Side-chain choices in a minibinder for the ankyrin repeat protein RBE_1215

A binder for this site has to cover a patch of hydrophobic helical side chains while also accommodating the polar backbone of a glycine-rich loop and the charged residues nearby. The target was the putative ankyrin repeat protein RBE_1215 from Rickettsia bellii, and the binder was a helical minibinder of 90 residues. Nothing here was measured: the structures and the effects on binding were all computed predictions.

Target sequence: MINLLRLVVYEKGIPLTYEEWDGGNALHVACGAGGSLKMVKFLVENNILTNIHKKSEKFGDTPLTLAISYDHHDIVDYFKQKFNITSVTLKDLDVIIDRVKANYRRYYNIKKYYENQSKK

Starting binder: MTKEEAKEEIKDLVEDAAFSIFDRDSSKADEIIEKLEKIVEDFPQIKDIVDELIKKLEEFAEDPDSYSQKEILRLIRFFFYGKEALLELL

In silico complex, binder last:
Amino acid sequence: MINLLRLVVYEKGIPLTYEEWDGGNALHVACGAGGSLKMVKFLVENNILTNIHKKSEKFGDTPLTLAISYDHHDIVDYFKQKFNITSVTLKDLDVIIDRVKANYRRYYNIKKYYENQSKK
Amino acid sequence: MTKEEAKEEIKDLVEDAAFSIFDRDSSKADEIIEKLEKIVEDFPQIKDIVDELIKKLEEFAEDPDSYSQKEILRLIRFFFYGKEALLELL
Repeated sequence: MINLLRLVVYEKGIPLTYEEWDGGNALHVACGAGGSLKMVKFLVENNILTNIHKKSEKFGDTPLTLAISYDHHDIVDYFKQKFNITSVTLKDLDVIIDRVKANYRRYYNIKKYYENQSKK
Repeated sequence: MTKEEAKEEIKDLVEDAAFSIFDRDSSKADEIIEKLEKIVEDFPQIKDIVDELIKKLEEFAEDPDSYSQKEILRLIRFFFYGKEALLELL
């Protein structure tokens, strides 16, 4: 449901402005919705993009917090092993939970907008 | 083919398309499109999303070098969203 809603939002042109919202470099994209461990490994192991803590300009998301937020266990495990990350703290989880709640509010507002359009 | 086989093939094909876009390399585009169309034959519920992915891949393949880095990243994200939607429909 949520992934299909994201695709519908993209098809209606809204995601183009969301490049800035969810933007960053290719490592951010690979860790976001629909993520790809294969692309993450390619970028990291070829030293193309290795900064898993690089903050995106708009919301300060990092490749690591995106992978956690979108529940990509494989990417998170890879980062933990590759970069010697021993723990994700409860404080880190609270920050991630707050970002997830903010993203949910944004999608909820988009849904309300299109529901009101269909009533017209 | 089985739903599980289709899901694995979809993951591979959409990721191959994303890598092709990242590298600005259209040499696999026709193969990816052909394989996606074969999966649609067994699972017609995915046709609308697959058609959109194919359309984007064909547009990219016409002139891969004309895409800015920002356009490349947007297109890769479109394919990853498409992957998630396809897996959910299967």

In the starting model, Phe19 and Phe22 on binder helix 1 and Leu73, Ile76 and Phe80 on helix 4 covered target Ala26, Val29, Met39, Phe42 and Leu43. Polar binder residues met the target's Gly34 to Ser36 loop and Lys38. Each mutant was made from the best design so far, the incumbent, and compared with it. All mutations were in the binder.

Mutant 1, E88Y, replaced a glutamate near the end of helix 4 that hydrogen-bonded to the backbone of target Met1. It was a far poorer predicted binder and could not be placed reliably on the target. Losing that hydrogen bond may have contributed, though it hardly explained so large a drop.

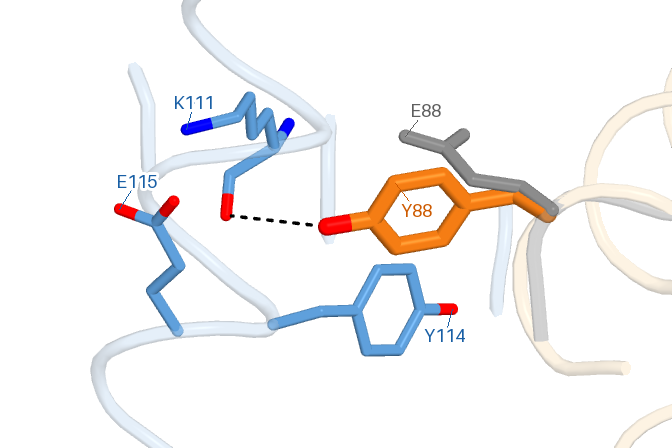
E88Y with the old binder laid onto the new pose, showing the old side chain in gray, the new one in orange, and target Lys111, Tyr114 and Glu115 in blue. In every panel, a dashed line is a polar contact in that particular model; the text counts only contacts that most of the models share.

Mutant 2 was R77K on helix 4, where the arginine had hydrogen-bonded to the backbone of target Tyr18. This was predicted to strengthen binding, and it became the incumbent. Lysine kept the positive charge but only grazed target Val29, so the contacts left the gain unexplained.

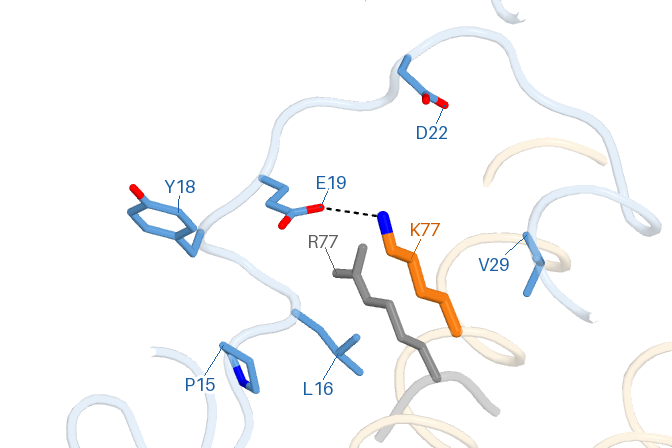
R77K, with target residues including Tyr18, Glu19 and Val29.

In mutant 3, A85L enlarged a helix 4 residue that had no consistent target partner. Predicted binding weakened. The leucine reached target Asn3, Arg6 and Leu7, but the binder moved, separating its Asp16, Ile76 and Phe80 from target Lys38, Val29 and Met39, respectively. The new peripheral contacts probably did not repay those central losses.

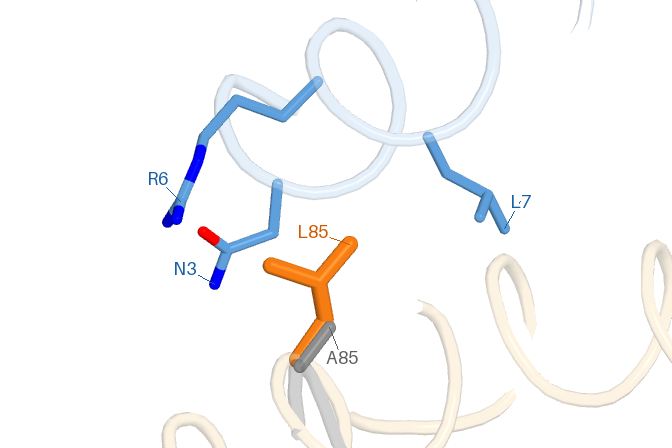
A85L with the old binder laid onto the new pose, beside target Asn3, Arg6 and Leu7.

Mutant 4, D23M+K77R, changed a helix 1 aspartate with no regular contact and reverted the lysine that grazed target Val29. Predicted binding was about level, so the incumbent stayed. In a shifted pose, Met23 lay against target Phe42, while Arg77 met target Leu16 and Val29 and formed a salt bridge with Glu20. The methionine may have offset the cost of giving up the lysine.

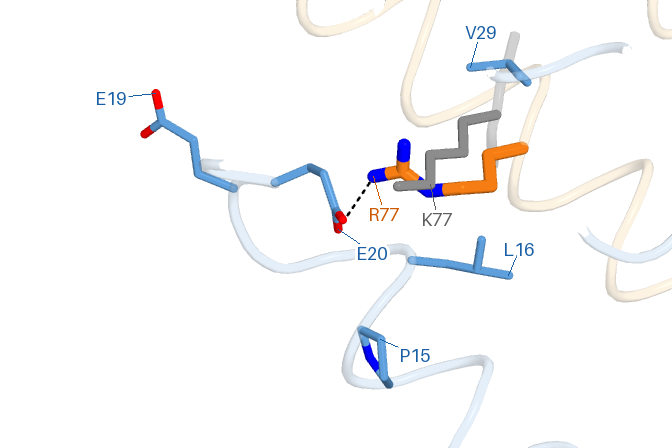
K77R from D23M+K77R, with target residues including Leu16, Glu20 and Val29.

Mutant 5 carried F80L, at a helix 4 ring that sat among target Val29, Gly34, Ser36 and Met39. The mutation was predicted to weaken binding greatly, and no dependable pose emerged. Leucine is hydrophobic too, but it probably lacked the reach and flat face needed to span the target's helices and loop.

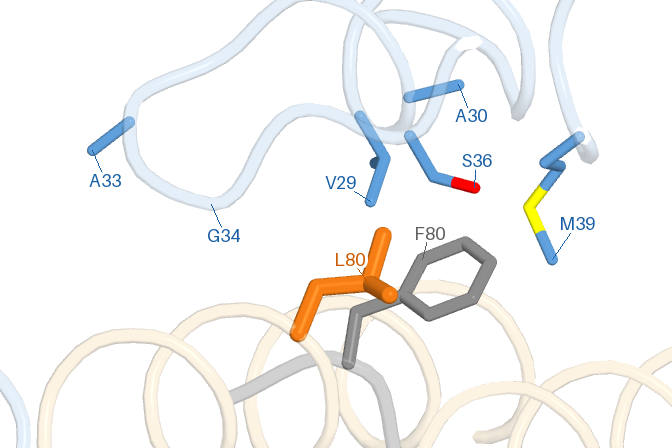
F80L, with target residues including Val29, Gly34, Ser36 and Met39.

Mutant 6, L73W, altered the helix 4 leucine resting on target Asn25, Ala26 and Val29. It was a much poorer predicted binder, with its position on the target left uncertain. A likely reason was that the indole was too bulky for a spot so close to the target's backbone.

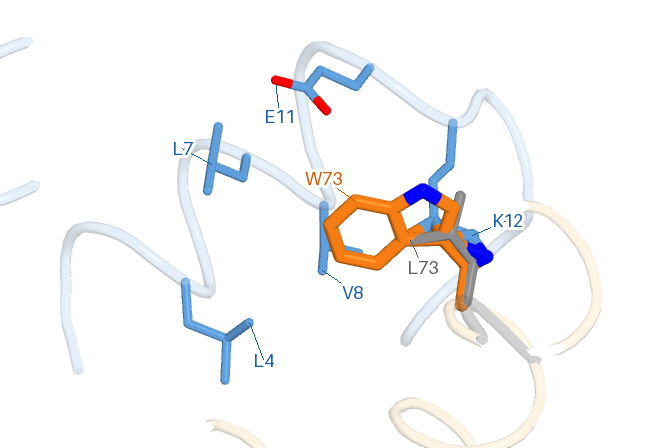
L73W with the old binder laid onto the new pose, and target residues including Leu7, Val8 and Glu11.

Mutant 7 was F19I+K77R. Binder Phe19 had lain against target Lys38, Met39 and Phe42, and Lys77 had brushed Val29. The result was a better predicted binder and the new incumbent. Ile19 kept the same partners, and Arg77 rested on target Val29. The pose adjusted so that binder Asp12 paired with target Lys38 and binder Phe22 reached Met39. With arginine restored, this design differed from the start only by F19I, which isolated the isoleucine's benefit. Its smaller size may have let helix 1 seat more snugly.

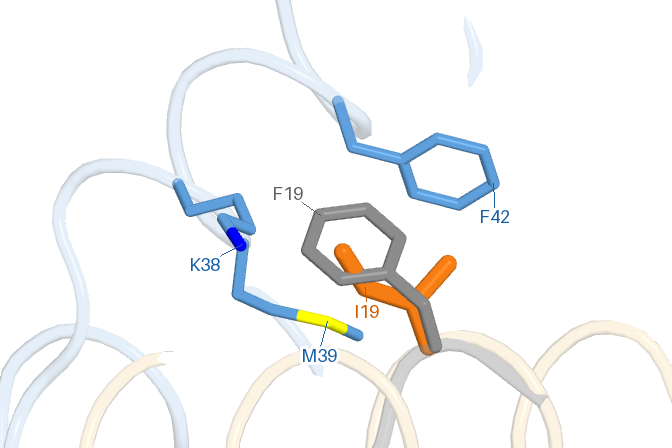
F19I from F19I+K77R with the old binder laid onto the new pose, beside target Lys38, Met39 and Phe42.

Mutant 8 put A85L into this background, where the alanine touched target Leu4. Predicted binding hardly changed, and the alanine stayed. Leucine contacted target Arg6 and Leu7, while binder Phe78 and Tyr81 moved off target Val8 and Ala33. It again looked like an exchange of contacts, this time an even one.

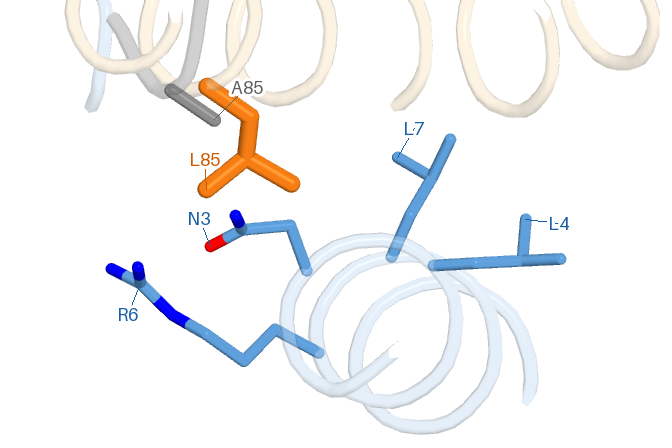
A85L, with target Asn3, Leu4, Arg6 and Leu7.

Mutant 9 was E15D+Y81K. On helix 1, Glu15 had hydrogen-bonded to target Ser36 and leaned on Lys38, and on helix 4, Tyr81 had covered target Ala33. The pair was predicted to strengthen binding slightly and was carried forward. Asp15 kept the hydrogen bond and the Lys38 contact, Lys81 only skimmed target Glu11 and Ala33, and binder Ile76 gained target Met39. A shorter acid has less flexibility to lose on binding, and lysine might suit the nearby glutamate, but neither mutation was tested alone.

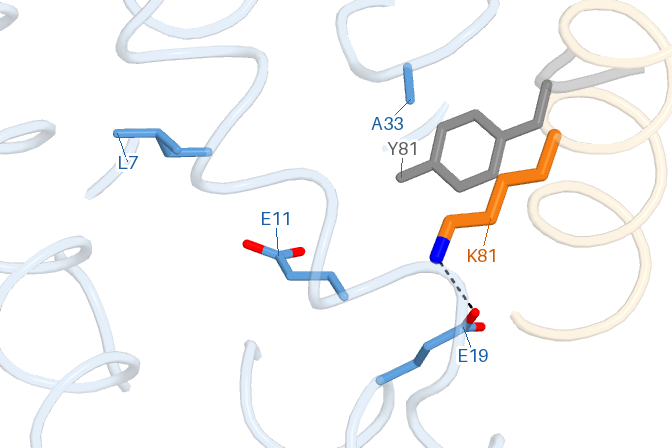
Y81K from E15D+Y81K, with target Leu7, Glu11, Glu19 and Ala33.

Mutant 10, R77Y, removed an arginine that by then formed a salt bridge with target Glu11. It was probably a poorer predicted binder and was not kept. The tyrosine hydrogen-bonded to target Tyr10 and touched Glu19 and Val29. A flexible cation may have suited these acidic surroundings better than a neutral ring.

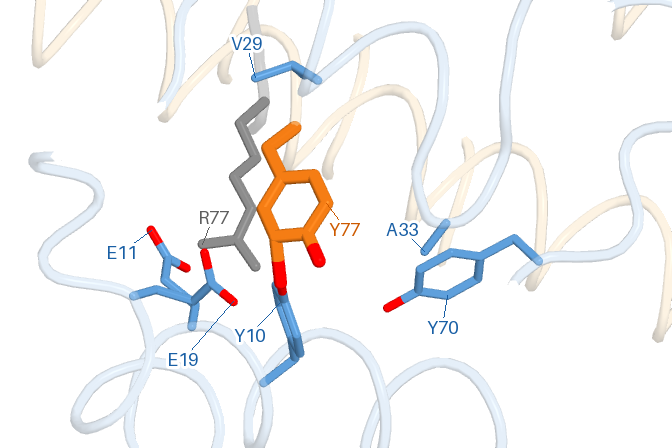
R77Y, with target residues including Tyr10, Glu11, Glu19 and Val29.

In mutant 11, D16G replaced a helix 1 aspartate that was salt-bridged to target Lys38. Binding was predicted to weaken. Glycine made only marginal contact with that lysine, and the binder shifted, its Leu73 leaving target Asn25. Both the lost charge pair and glycine's low helix propensity were plausible causes.

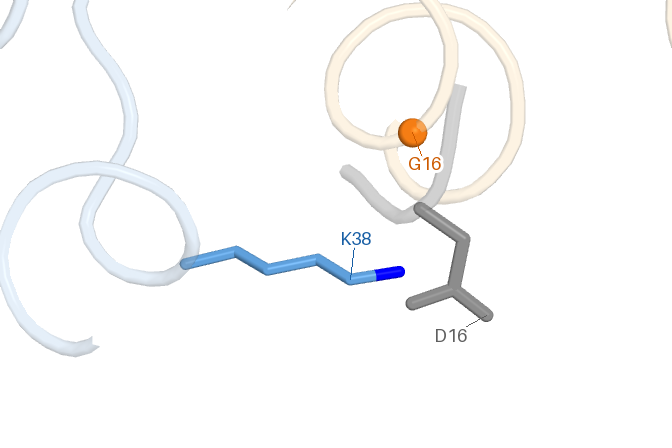
D16G, with target Lys38.

Mutant 12 was F22L+E88W. Binder Phe22 had nestled among target Ala26, Met39, Phe42, Leu43 and Ile48, whereas Glu88 no longer had a stable partner. Predicted binding fell sharply. Leu22 retained only Phe42 and Leu43, and in the altered pose Trp88 lay on target Arg6, Leu7 and Val8, hydrogen-bonding to the Val8 backbone. An underfilled hydrophobic patch was a reasonable explanation, but the tryptophan could also have drawn the binder out of position.

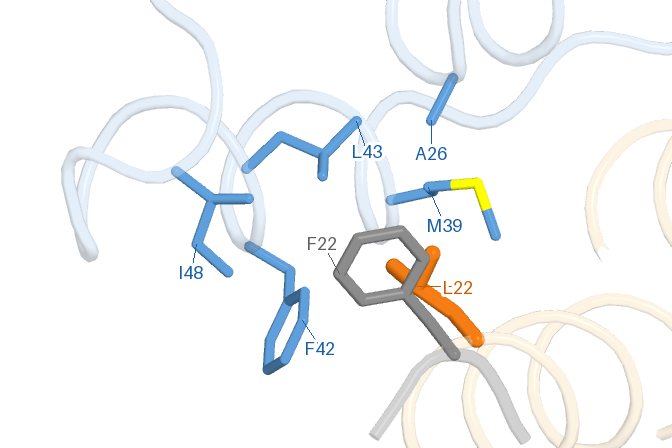
F22L from F22L+E88W, with target Ala26, Met39, Phe42, Leu43 and Ile48.

Mutant 13, A18W, changed a helix 1 alanine in faint contact with target Met39. This gave a far poorer predicted binder with no trustworthy pose. The alanine's light contact apparently did not mean there was spare room, and the tryptophan probably held the surfaces apart.

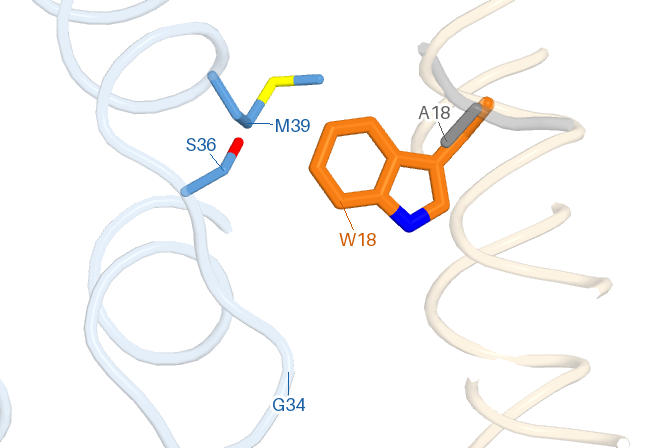
A18W with the old binder laid onto the new pose, beside target Gly34, Ser36 and Met39.

Mutant 14 was E84V, at a helix 4 glutamate that just reached target Ala33 and Gly34. A slightly better predicted binder, it took over as incumbent. Valine touched the same residues just as lightly, while a shift brought binder Leu73 against target Trp21 and took Phe80 off target Ala30. Removing an unpaired charge beside the loop may have helped.

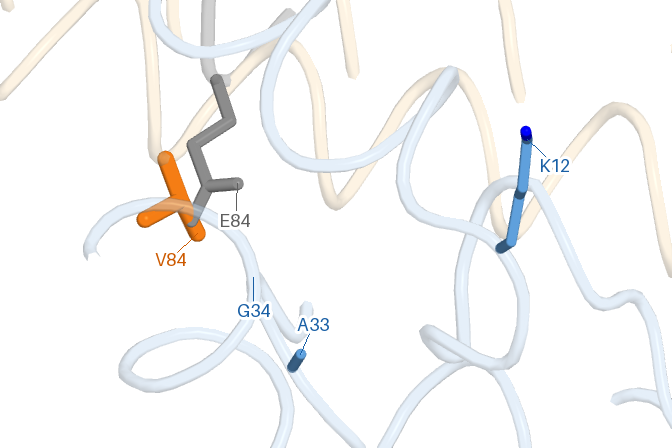
E84V, with target Lys12, Ala33 and Gly34.

Mutant 15, D48P+A85L, changed residues on helices 3 and 4 that both lacked persistent target contacts. The prediction was essentially unchanged, and neither mutation was kept. Pro48 stayed clear of the target, and Leu85 met target Val9. As the binder moved, its Glu88 gained a salt bridge with target Arg6, but its Asp12 and Arg77 lost theirs with Lys38 and Glu19, so the changes may have cancelled.

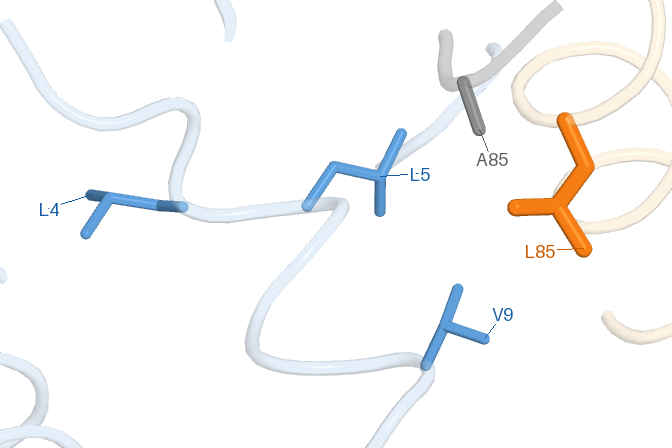
A85L from D48P+A85L, with target Leu4, Leu5 and Val9.

Mutant 16 carried D48P alone, at the same unengaged aspartate. It was neither a better nor a poorer predicted binder, and the incumbent stood. Proline grazed target Leu4, and in a shifted pose binder Arg74 paired with target Glu20 while Arg77 lost target Glu19. Position 48 seemed to matter little.

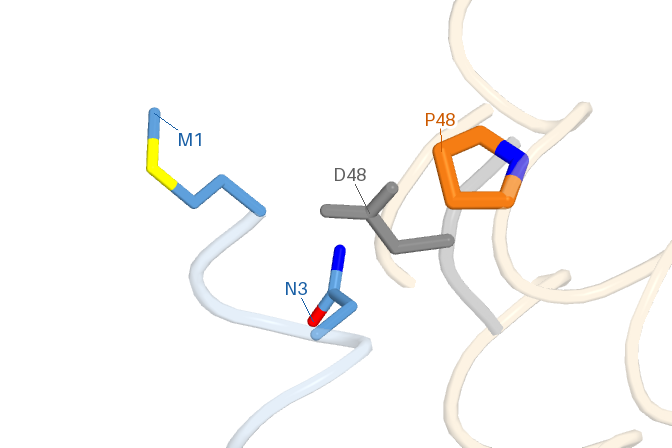
D48P, with target Met1 and Asn3.

Mutant 17 was R74M+A85L, both on helix 4. Arg74 had been in slight contact with target Glu19, and Ala85 had no regular partner. The combination was predicted to weaken binding. Met74 settled on target Trp21 and Leu85 on Arg6 and Leu7, but binder Leu73 lost Trp21, and the salt bridges of binder Asp12 and Arg77 disappeared. Mutant 15 had tolerated the same losses, so they did not explain the drop by themselves. Removing a cation near the target's acidic loop may have mattered, although R74M was never tested alone.

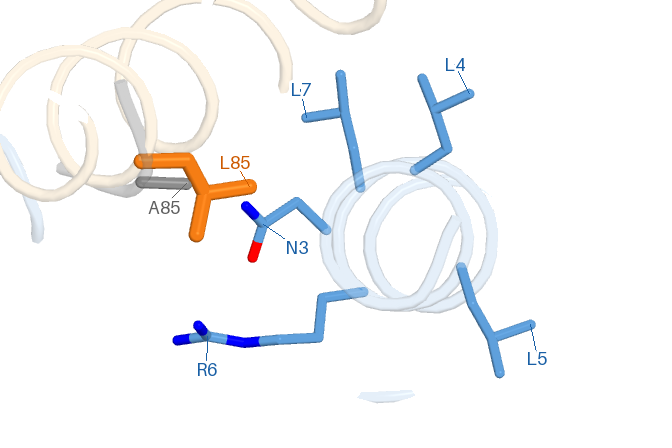
A85L from R74M+A85L, with target residues including Leu4, Arg6 and Leu7.

The best design overall was mutant 14, which carried E15D+F19I+Y81K+E84V relative to the start. It was a far better predicted binder than the starting design, and its interface was modelled with moderate confidence.

Final binder: MTKEEAKEEIKDLVDDAAISIFDRDSSKADEIIEKLEKIVEDFPQIKDIVDELIKKLEEFAEDPDSYSQKEILRLIRFFFKGKVALLELL

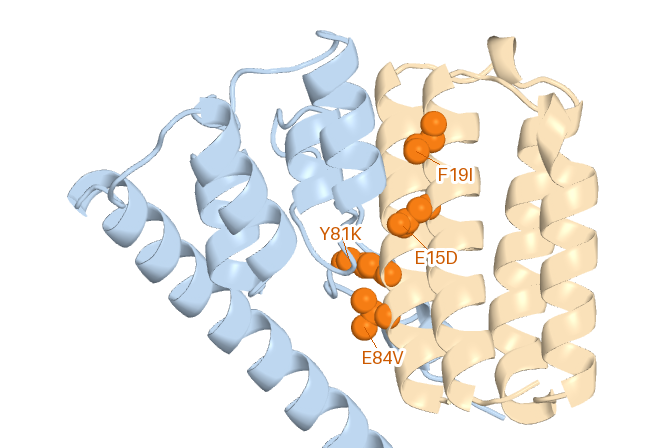
The final complex, with the target in pale blue, the binder in pale orange and the side chains that differ from the start as orange spheres.

Taken together, the predictions favored a hydrophobic core of closely matched size. Binder Phe22 covered the patch around target Phe42, and binder Phe80 spanned target Val29, Met39 and the glycine-rich loop, with the evidence for a ring cleanest at position 80. Around them sat the aliphatic Ile19, Leu73 and Ile76 and a small residue at 18. At the rim, the favored design had acids at binder positions 12 and 16 for target Lys38, a hydrogen-bonding acid at 15 for Ser36, and Lys83 for the backbone of target Gly34 and Gly35. A cation was probably preferable at binder position 77, and valine was slightly preferred to glutamate at 84.

The predictions argued against tryptophan at binder positions 18 or 73, leucine at 80 and glycine at 16, and both mutants with an aromatic residue at 88 fared badly. Reaching for the target's N-terminal segment with leucine at 85 added contacts there but never improved predicted binding.